# Reading an antibody interface on protocadherin Fat 4

The surface under study is a face of β-strands, edged by loops, on a cadherin domain of human protocadherin Fat 4. It mixes small and hydrophobic side chains with polar and charged ones, and an antibody Fv covers it using both chains.

Target sequence: DQLSYEVTLSESEPVNSRFFKVQASDKDSGANGEIAYTIAEGNTGDAFGIFPDGQLYIKSELDRELQDRYVLMVVASDRAVEPLSATVNVTVILEDVNDNRPLF

Starting antibody: VH: EVQLVESGGGLVQPGGSLRLSCAASGFTFSNYLIHWVRQAPGKGLEWVGWILPSLGTTDYADSVKGRFTISADTSKNTAYLQMNSLRAEDTAVYYCARLNGDPGYWGQGTLVTVSS VL: DIQMTQSPSSLSASVGDRVTITCRASQDLLGELAWYQQKPGKAPKLLIYSASRLQSGVPSRFSGSGSGTDFTLTISSLQPEDFATYYCQQQLSLSKTFGQGTKVEIK

Here is the predicted structure of the unmutated complex.
């Protein structure tokens, strides 16, 4: 079975906001500093990034009218001589912010 | 512009070996997962495997596991498919493809014929 | 590997017909299924992703539906340019296995 998570974000969530942390499980090589994470597929427009500890963040401003759903396929790999890897899907769903307040 | 160009196909005898190349341009090669997909004449598409060049990690279809190896040289923006212990059923057009992002990108394909 | 089974393997239809192609996966795909169109001598072209989302530039006569293990591609009114082979592909994992294909031929 494929590990899958779903996260809902406001489309107004700021660039650099951290919203979900990917962490190795019993299919992964462990949760130490030897794990490398990469968003291998689904990152249209380079909208999201991932830190070395598995923390996902918003890299580019989001626009729900351009794309309201992302399936980020994250590869986690140990850095051993014979690397073991695991994949996890993080589905990001953007919701509309129903806030028509003018800015002054 | 994103381009993927396969090369290295040809005629090879059963039990032989052949290495295919997938030359990439127009994108940051190390950041994108590169897939190999093959299509036997008159048959459907069969996923072969992938590599993530930045990490060197791979995975393979059961039909080729242990016989095929995917590698990448990030200094040359090139992925490779090393095919060993070739069988007649490995005869196909081999595509490399980038499926990370929208739309997908496919090369033109290179024909491998395994025949005595 | 996730096994993908398409039906039918081929069909004949006339321009204007409604065409339905089905795909069954060996496990729940959580909606992550794609449909491709391939014409002879060409690489496949993505039509539908995430079971029902239409790829940009694809005509609205194409639609996808289904969930769990069972999925359907529908062409509501077949056009001459739609005679091709269609493949489903699971996108739940990075092991991008395909169905065996459905050839749509002119009657």
């Amino acid at each position: 079975d494929q590990l899958s998570y779903e996260v809902t974000l406001s489309e107004s969530e700021p660039v650099n906001s951290r919203f979900f942390k990917v962490q190795a499980s019993d299919k992964d090589s462990g949760a130490n500093g030897e794990i490398a994470y990469t968003i291998a597929e689904g990152n249209t427009g380079d909208a999201f990034g991932i830190f070395p500890d598995g923390q996902l963040y918003i890299k580019s401003e989001l626009d729900r009218e351009l794309q309201d759903r992302y399936v980020l396929m994250v590869v986690a790999s140990d850095r051993a001589v014979e690397p073991l890897s695991a994949t996890v899907n993080v589905t990001v769903i953007l919701e509309d912010v129903n806030d028509n307040r003018p800015l002054f | 512009e994103v381009q993927l160009v396969e090369s290295g196909g040809g005629l090879v005898q059963p039990g032989g070996s052949l290495r295919l190349s997938c030359a990439a341009s127009g994108f940051t090669f190390s950041n994108y997962l590169i897939h190999w997909v093959r299509q036997a004449p008159g048959k459907g598409l069969e996923w072969v495997g992938w590599i993530l060049p930045s990490l060197g990690t791979t995975d393979y279809a059961d039909s080729v596991k242990g016989r095929f190896t995917i590698s990448a040289d990030t200094s040359k923006n090139t992925a490779y498919l090393q095919m060993n212990s070739l069988r007649a059923e490995d005869t196909a057009v081999y595509y490399c493809a980038r499926l990370n992002g929208d739309p997908g990108y496919w090369g033109q394909g290179t024909l491998v014929t395994v025949s005595s | 590997d996730i096994q993908m089974t398409q039906s039918p393997s081929s069909l004949s239809a006339s321009v204007g017909d409604r065409v339905t192609i089905t795909c069954r996966a060996s496990q729940d795909l959580l909606g992550e299924l794609a449909w491709y169109q391939q014409k002879p001598g060409k690489a496949p072209k993505l039509l539908i992703y995430s079971a029902s989302r239409l790829q940009s530039g694809v005509p609205s006569r194409f639609s996808g539906s289904g969930s769990g293990t069972d999925f359907t591609l529908t062409i509501s009114s077949l056009q001459p340019e739609d005679f091709a082979t269609y493949y489903c592909q699971q996108q739940l994992s990075l092991s991008k296995t395909f169905g065996q294909g459905t050839k749509v031929e002119i009657k």

Every structure and binding effect here comes from a computational model, so treat each as a plausible estimate that nobody has measured. Numbering runs sequentially along each chain, without an antibody scheme. Each round is compared with the reference, the best design up to that point.

## Round 1: light-chain S50E and Q91L

Light-chain S50 grazes target R69, and light-chain Q91 grazes target M73. Do S50E and Q91L together raise affinity?

Prediction: No, they sharply reduce it.

The variant cannot be placed reliably on the target, so no contacts explain the loss. Putting an acid near an arginine does not guarantee a useful salt bridge.

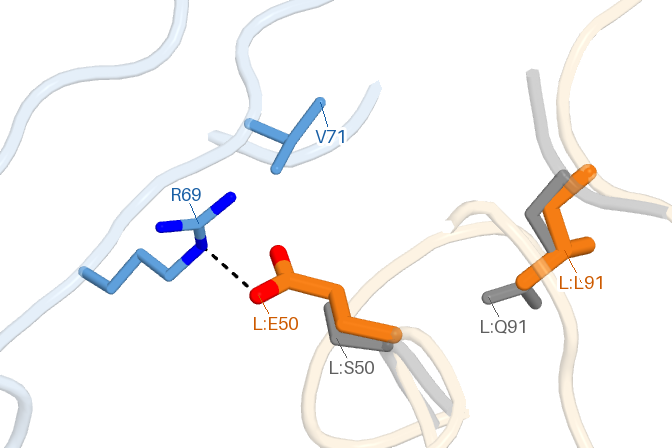
Light-chain S50E and Q91L beside target R69 and V71, with old side chains gray, new ones orange and target residues blue. These views use one predicted model apiece and draw its polar contacts as dashes; only those that persist from model to model count as bonds in the text.

## Round 2: heavy-chain N100D and light-chain L30Y

Heavy-chain N100 rests against target E41, while light-chain L30 brushes target S4. What is the effect of N100D with L30Y?

Prediction: Negative, and strongly so.

No trustworthy bound structure emerges. The tyrosine may be hard to accommodate, but this pair cannot tell us which mutation is responsible.

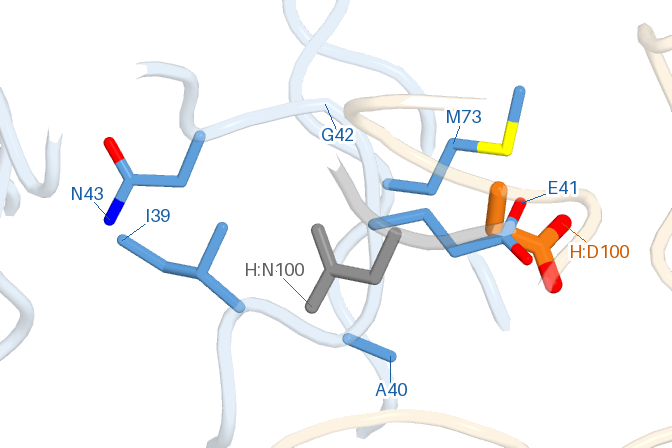
Heavy-chain N100D, overlaid on the reference pose near target A40, E41 and G42.

## Round 3: heavy-chain G101Q and light-chain L30Q

Heavy-chain G101 in CDR-H3 hardly reaches target T44, and light-chain L30 in CDR-L1 hardly reaches target S4. Is the G101Q and L30Q variant predicted to bind more strongly?

Prediction: Yes, it appears to, and it becomes the reference.

Light-chain Q30 hydrogen-bonds to target S4, while heavy-chain Q101 lightly meets a patch including target T44, Q67 and R69. Glutamine's reach and polar tip probably suit these spots, though neither mutation can take sole credit.

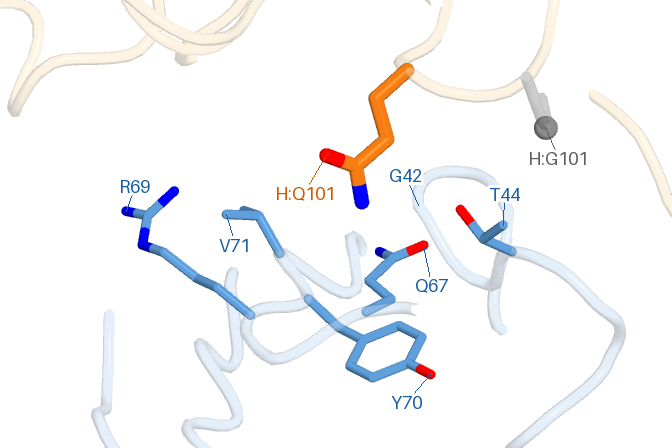
Heavy-chain G101Q near target T44, Q67 and R69, with the earlier binder overlaid on the new pose.

## Round 4: heavy-chain L99H and light-chain R53G

Heavy-chain L99 skims target E41. Light-chain R53 forms a salt bridge with target D68 and lies against the similarly charged target R69. Are L99H and R53G worth making?

Prediction: Probably not; binding is expected to fall steeply.

Light-chain G53 keeps no steady contact, heavy-chain H99 still skims target E41, and heavy-chain Q101 gains a hydrogen bond to target Q67. The lost bridge need not be the cause: glycine may loosen CDR-L2, or histidine may disturb CDR-H3.

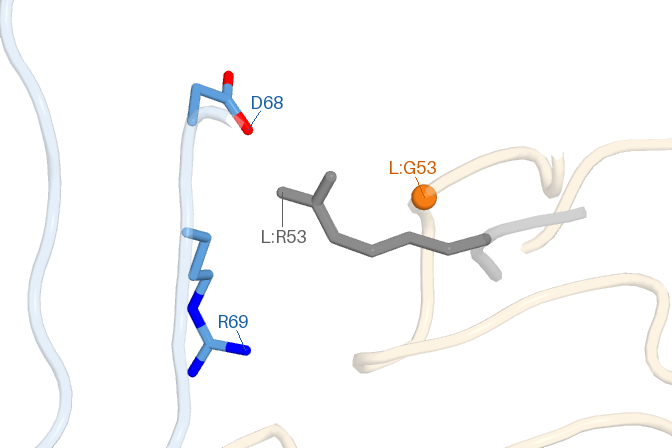
Light-chain R53G beside target D68 and R69.

## Round 5: heavy-chain L52I and light-chain R53T

Heavy-chain L52 in CDR-H2 sits against target T38, A40 and V75, and light-chain R53 pairs with target D68. Is binding gained or reduced with L52I and R53T?

Prediction: Neither; it is about the same, and the reference stays.

Heavy-chain I52 retains target T38 and V75, while light-chain T53 makes no lasting contact. Heavy-chain L55 now leans on target T38, and heavy-chain T57 hydrogen-bonds to target S77. The salt bridge seems dispensable, or these gains offset it.

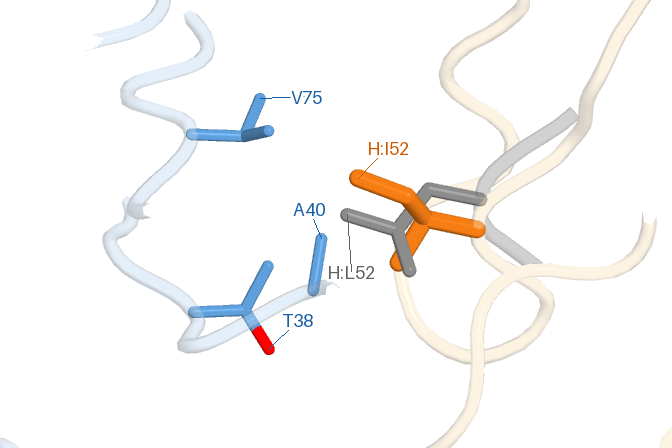
Heavy-chain L52I beside target T38, A40 and V75.

## Round 6: heavy-chain T57A and N100D

Heavy-chain T57 brushes target V75, S77, P83 and S85, and heavy-chain N100 rests on target E41. If our budget covers only improved binders, does T57A with N100D qualify?

Prediction: It doesn't; binding is essentially flat.

Both new residues make only faint contact. Heavy-chain L52 eases off target A40, and light-chain E32 off target V71. N100D is tolerated here, which casts suspicion on light-chain L30Y in round 2.

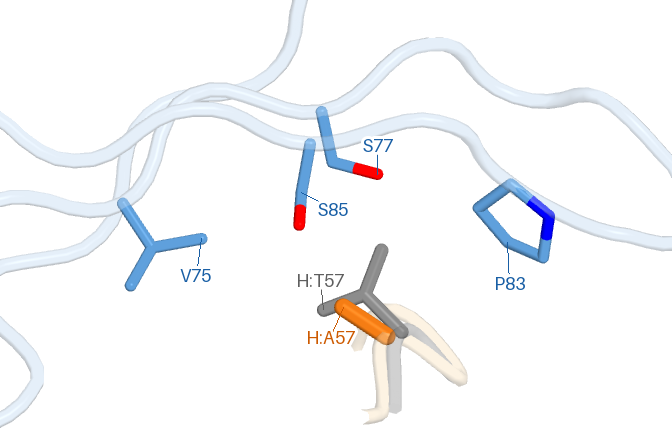
Heavy-chain T57A near target V75, S77, P83 and S85.

## Round 7: heavy-chain L52Y and N100V

Heavy-chain L52 covers target T38, A40 and V75, while heavy-chain N100 adjoins target E41. Is L52Y with N100V a gain in affinity?

Prediction: No, affinity drops greatly.

The model finds no convincing placement. Tyrosine might crowd the target strands, or branched valine might distort CDR-H3.

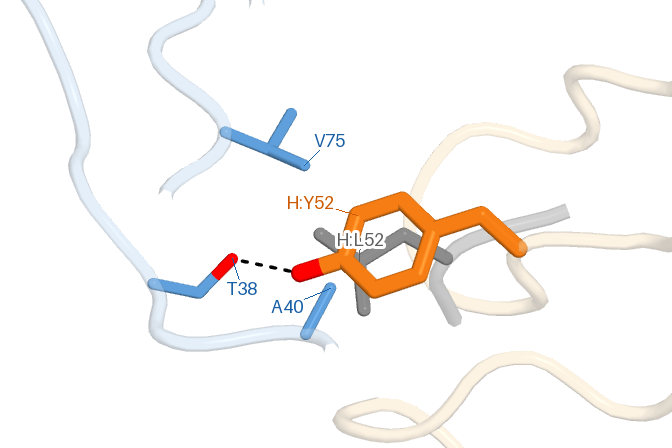
Heavy-chain L52Y beside target T38, A40 and V75.

## Round 8: heavy-chain D102Y and light-chain L94Y

Heavy-chain D102 hydrogen-bonds to target T44, and light-chain L94 nestles among target E41, M73 and T87. What verdict describes the effect of D102Y with L94Y?

Prediction: Negative.

Heavy-chain Y102 lies against target Q67 instead, and light-chain Y94 exchanges target E41 for Q2. Hydrogen bonds from light-chain Q30 and S50 to target S4 and R69, respectively, also disappear. The rings may shift the interface enough to break these polar links.

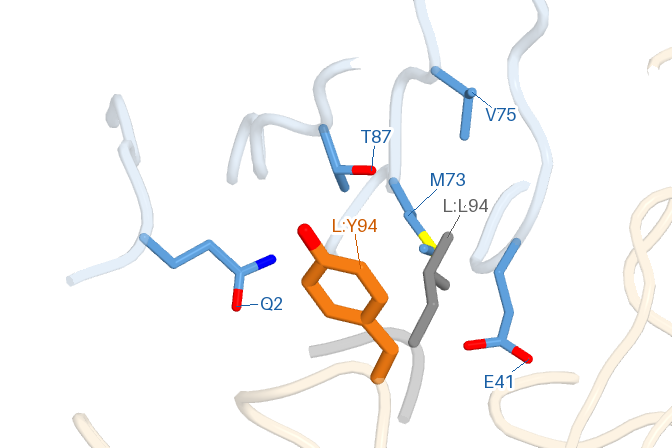
Light-chain L94Y among target Q2, E41, M73 and T87.

## Round 9: heavy-chain L99D and N100D

Heavy-chain L99 and N100 both meet target E41, the leucine only faintly. Should the L99D and N100D variant bind more strongly?

Prediction: No, it appears to bind far more weakly.

Its bound arrangement is uncertain. Since round 6 tolerates N100D, the likelier trouble is losing the leucine or placing adjacent acids beside target E41.

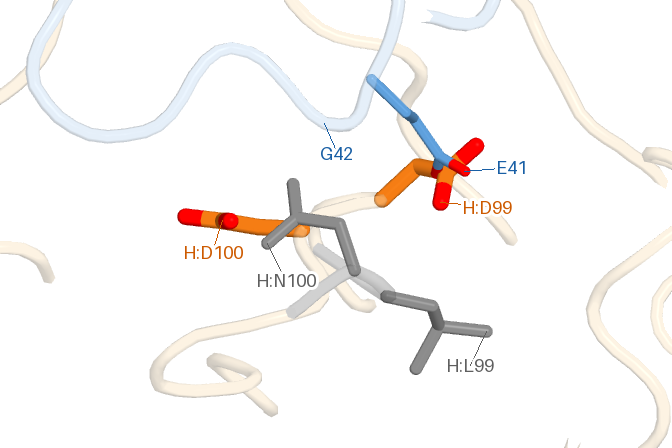
Heavy-chain L99D and N100D, overlaid on the reference pose near target E41 and G42.

## Round 10: heavy-chain L52W and S54T

Heavy-chain S54 just reaches target T38, while heavy-chain L52 contacts target T38, A40 and V75. Suppose we are considering L52W with S54T: is it worthwhile?

Prediction: Probably not; a large loss of binding is expected.

There is no dependable structure to inspect. Alongside round 7, this suggests limited room at heavy-chain position 52, although S54T could contribute.

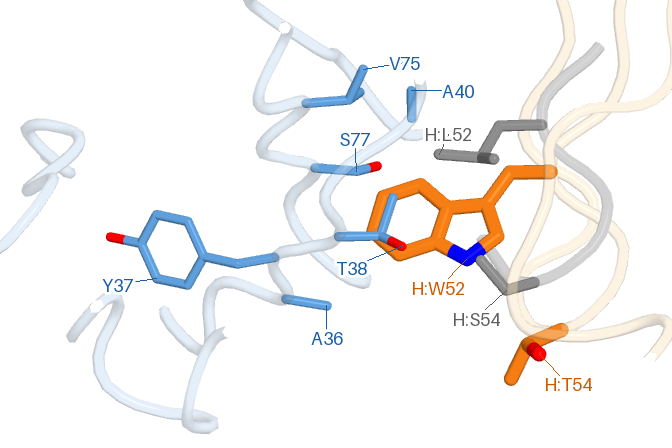
Heavy-chain L52W and S54T near target T38, A40 and V75.

## Round 11: heavy-chain L52F and L55P

Heavy-chain L52 presses on target T38, A40 and V75, and heavy-chain L55 skims an overlapping patch extending to target R79. Do L52F and L55P increase or reduce binding?

Prediction: They reduce it, by a lot.

The complex cannot be modelled with confidence. An aromatic ring is again suspect, but proline could also reshape CDR-H2 by restricting its backbone.

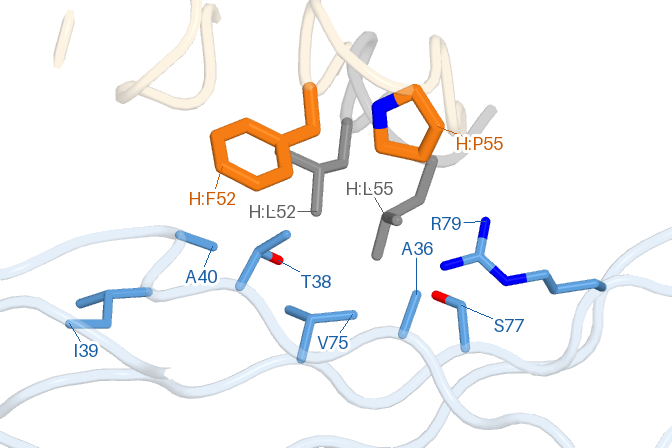
Heavy-chain L52F and L55P near target T38, A40, V75 and R79.

## Round 12: light-chain E32W and Q91M

Light-chain E32 forms a salt bridge with target R69 and touches target V71; light-chain Q91 grazes target M73. We can afford only improvements, so does E32W with Q91M qualify?

Prediction: It doesn't; binding goes down.

Light-chain W32 lies against target V71 and N89, while light-chain M91 remains marginal. Target R69 loses both the bridge and its hydrogen bond with light-chain S50. That probably outweighs new hydrogen bonds from heavy-chain Y32 to target D46 and the backbone of target N43.

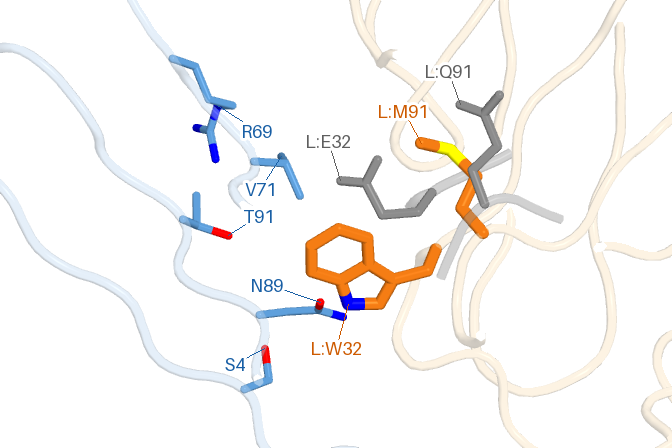
Light-chain E32W and Q91M near target R69, V71 and N89.

## Round 13: heavy-chain L33V and light-chain L92W

Heavy-chain L33 rests on target A40 and E41. Light-chain L92 in CDR-L3 meets target Q2 and makes a backbone hydrogen bond to target N89. Do L33V and L92W bring a gain in affinity?

Prediction: Yes, affinity improves, and this becomes the reference.

Both positions keep those contacts, and light-chain W92 also spreads over target S4, V71 and N89. Heavy-chain L55 settles onto target T38 and V75. Light-chain Q30 trades its bond to target S4 for a backbone bond to target R69, while light-chain S50 loses its bond to that arginine and light-chain L94 eases off target T87. The broad indole plausibly helps by covering more surface, but L33V may share the credit.

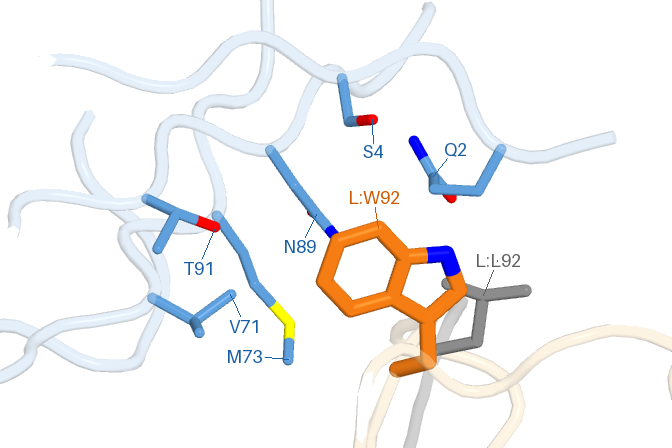
Light-chain L92W beside target Q2, S4, V71 and N89.

## Round 14: heavy-chain V33H and light-chain S50W

Heavy-chain V33 sits against target A40 and E41, and light-chain S50 brushes target R69. What effect do V33H and S50W have?

Prediction: Negative, by a wide margin.

With no reliable placement, the cause stays open. Both side chains grow, so either might crowd the interface.

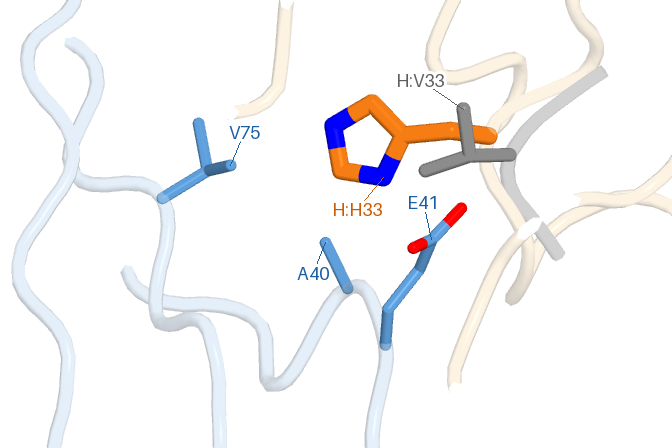
Heavy-chain V33H, overlaid on the reference pose near target A40, E41 and V75.

## Round 15: light-chain W92Y and S93A

Light-chain W92 covers target Q2, S4, V71 and N89, while light-chain S93 skims target Q2 and M73. Is the W92Y and S93A variant expected to bind more tightly?

Prediction: No, it appears much weaker.

Light-chain Y92 adds hydrogen bonds to target Q2 and S4, and light-chain Q30 regains its own to target S4. However, the ring no longer covers target V71 and N89. That coverage may matter more than added bonds, though the contacts hardly explain so large a drop, and S93A may contribute.

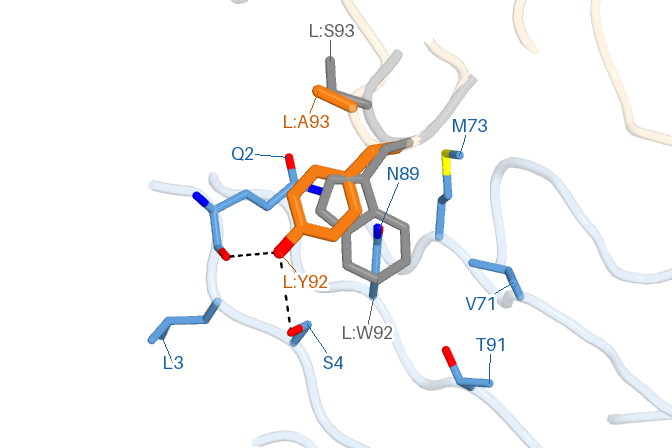
Light-chain W92Y and S93A near target Q2, S4, V71 and N89.

## Round 16: light-chain E32I and W92I

Light-chain E32 pairs with target R69, and light-chain W92 spans target Q2, S4, V71 and N89. On a budget reserved for stronger binders, does E32I with W92I make the cut?

Prediction: It doesn't; binding declines.

Light-chain I32 touches target V71 but cannot form the salt bridge. Light-chain I92 keeps only target Q2 and the backbone bond to target N89. Light-chain Q30 switches from target R69 back to S4. Lost charge pairing and reduced coverage probably both count.

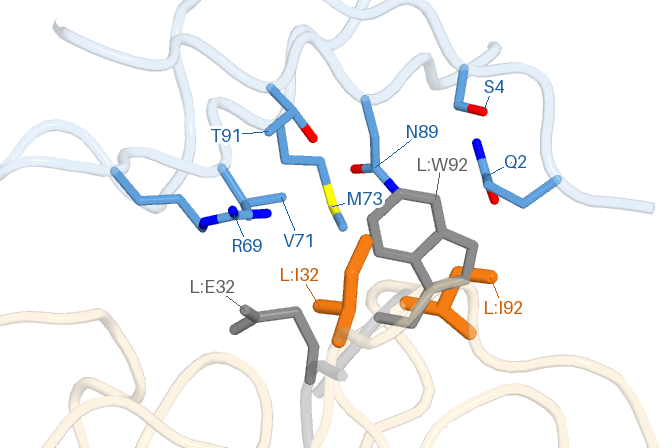
Light-chain E32I and W92I near target Q2, R69, V71 and N89.

## What this target wants

The best design comes from round 13 and carries heavy-chain L33V and G101Q with light-chain L30Q and L92W. It is predicted to bind far better than the starting antibody, with moderate confidence in the modelled interface.

Final antibody: VH: EVQLVESGGGLVQPGGSLRLSCAASGFTFSNYVIHWVRQAPGKGLEWVGWILPSLGTTDYADSVKGRFTISADTSKNTAYLQMNSLRAEDTAVYYCARLNQDPGYWGQGTLVTVSS VL: DIQMTQSPSSLSASVGDRVTITCRASQDLQGELAWYQQKPGKAPKLLIYSASRLQSGVPSRFSGSGSGTDFTLTISSLQPEDFATYYCQQQWSLSKTFGQGTKVEIK

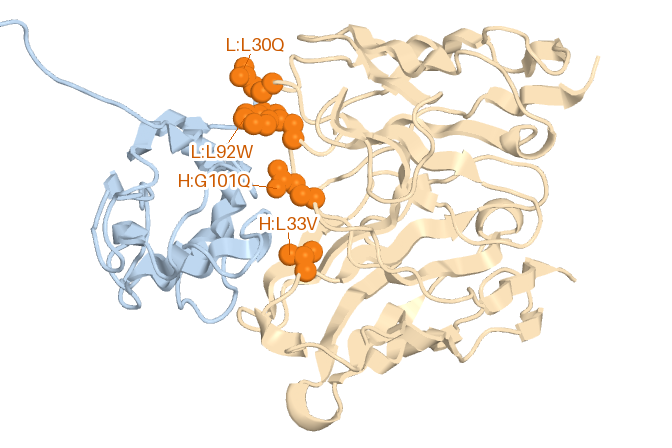
The final complex, with the target pale blue, the binder pale orange and side chains that differ from the start as orange spheres.

The predictions favor a broad aromatic at light-chain 92, where tryptophan covers target Q2, S4, V71 and N89, and an acid at light-chain 32 facing target R69. They favor aliphatic side chains at heavy-chain 33, 52 and 55 over target T38, A40 and V75, and at light-chain 94 against target M73. Glutamine appears to suit light-chain 30 and heavy-chain 101, the latter hydrogen-bonding to target T44 and Q67 in the final model.

Target E41 receives a hydrogen bond from heavy-chain H35 and a salt bridge from light-chain K96, though no round tests either. The bridge from light-chain R53 to target D68 looks replaceable.

The predictions discourage aromatics at heavy-chain 52, replacing heavy-chain L99 with histidine or aspartate, enlarging light-chain S50, and exchanging the tryptophan's coverage for hydrogen bonds. Because every round pairs mutations, each preference for a single position remains an inference.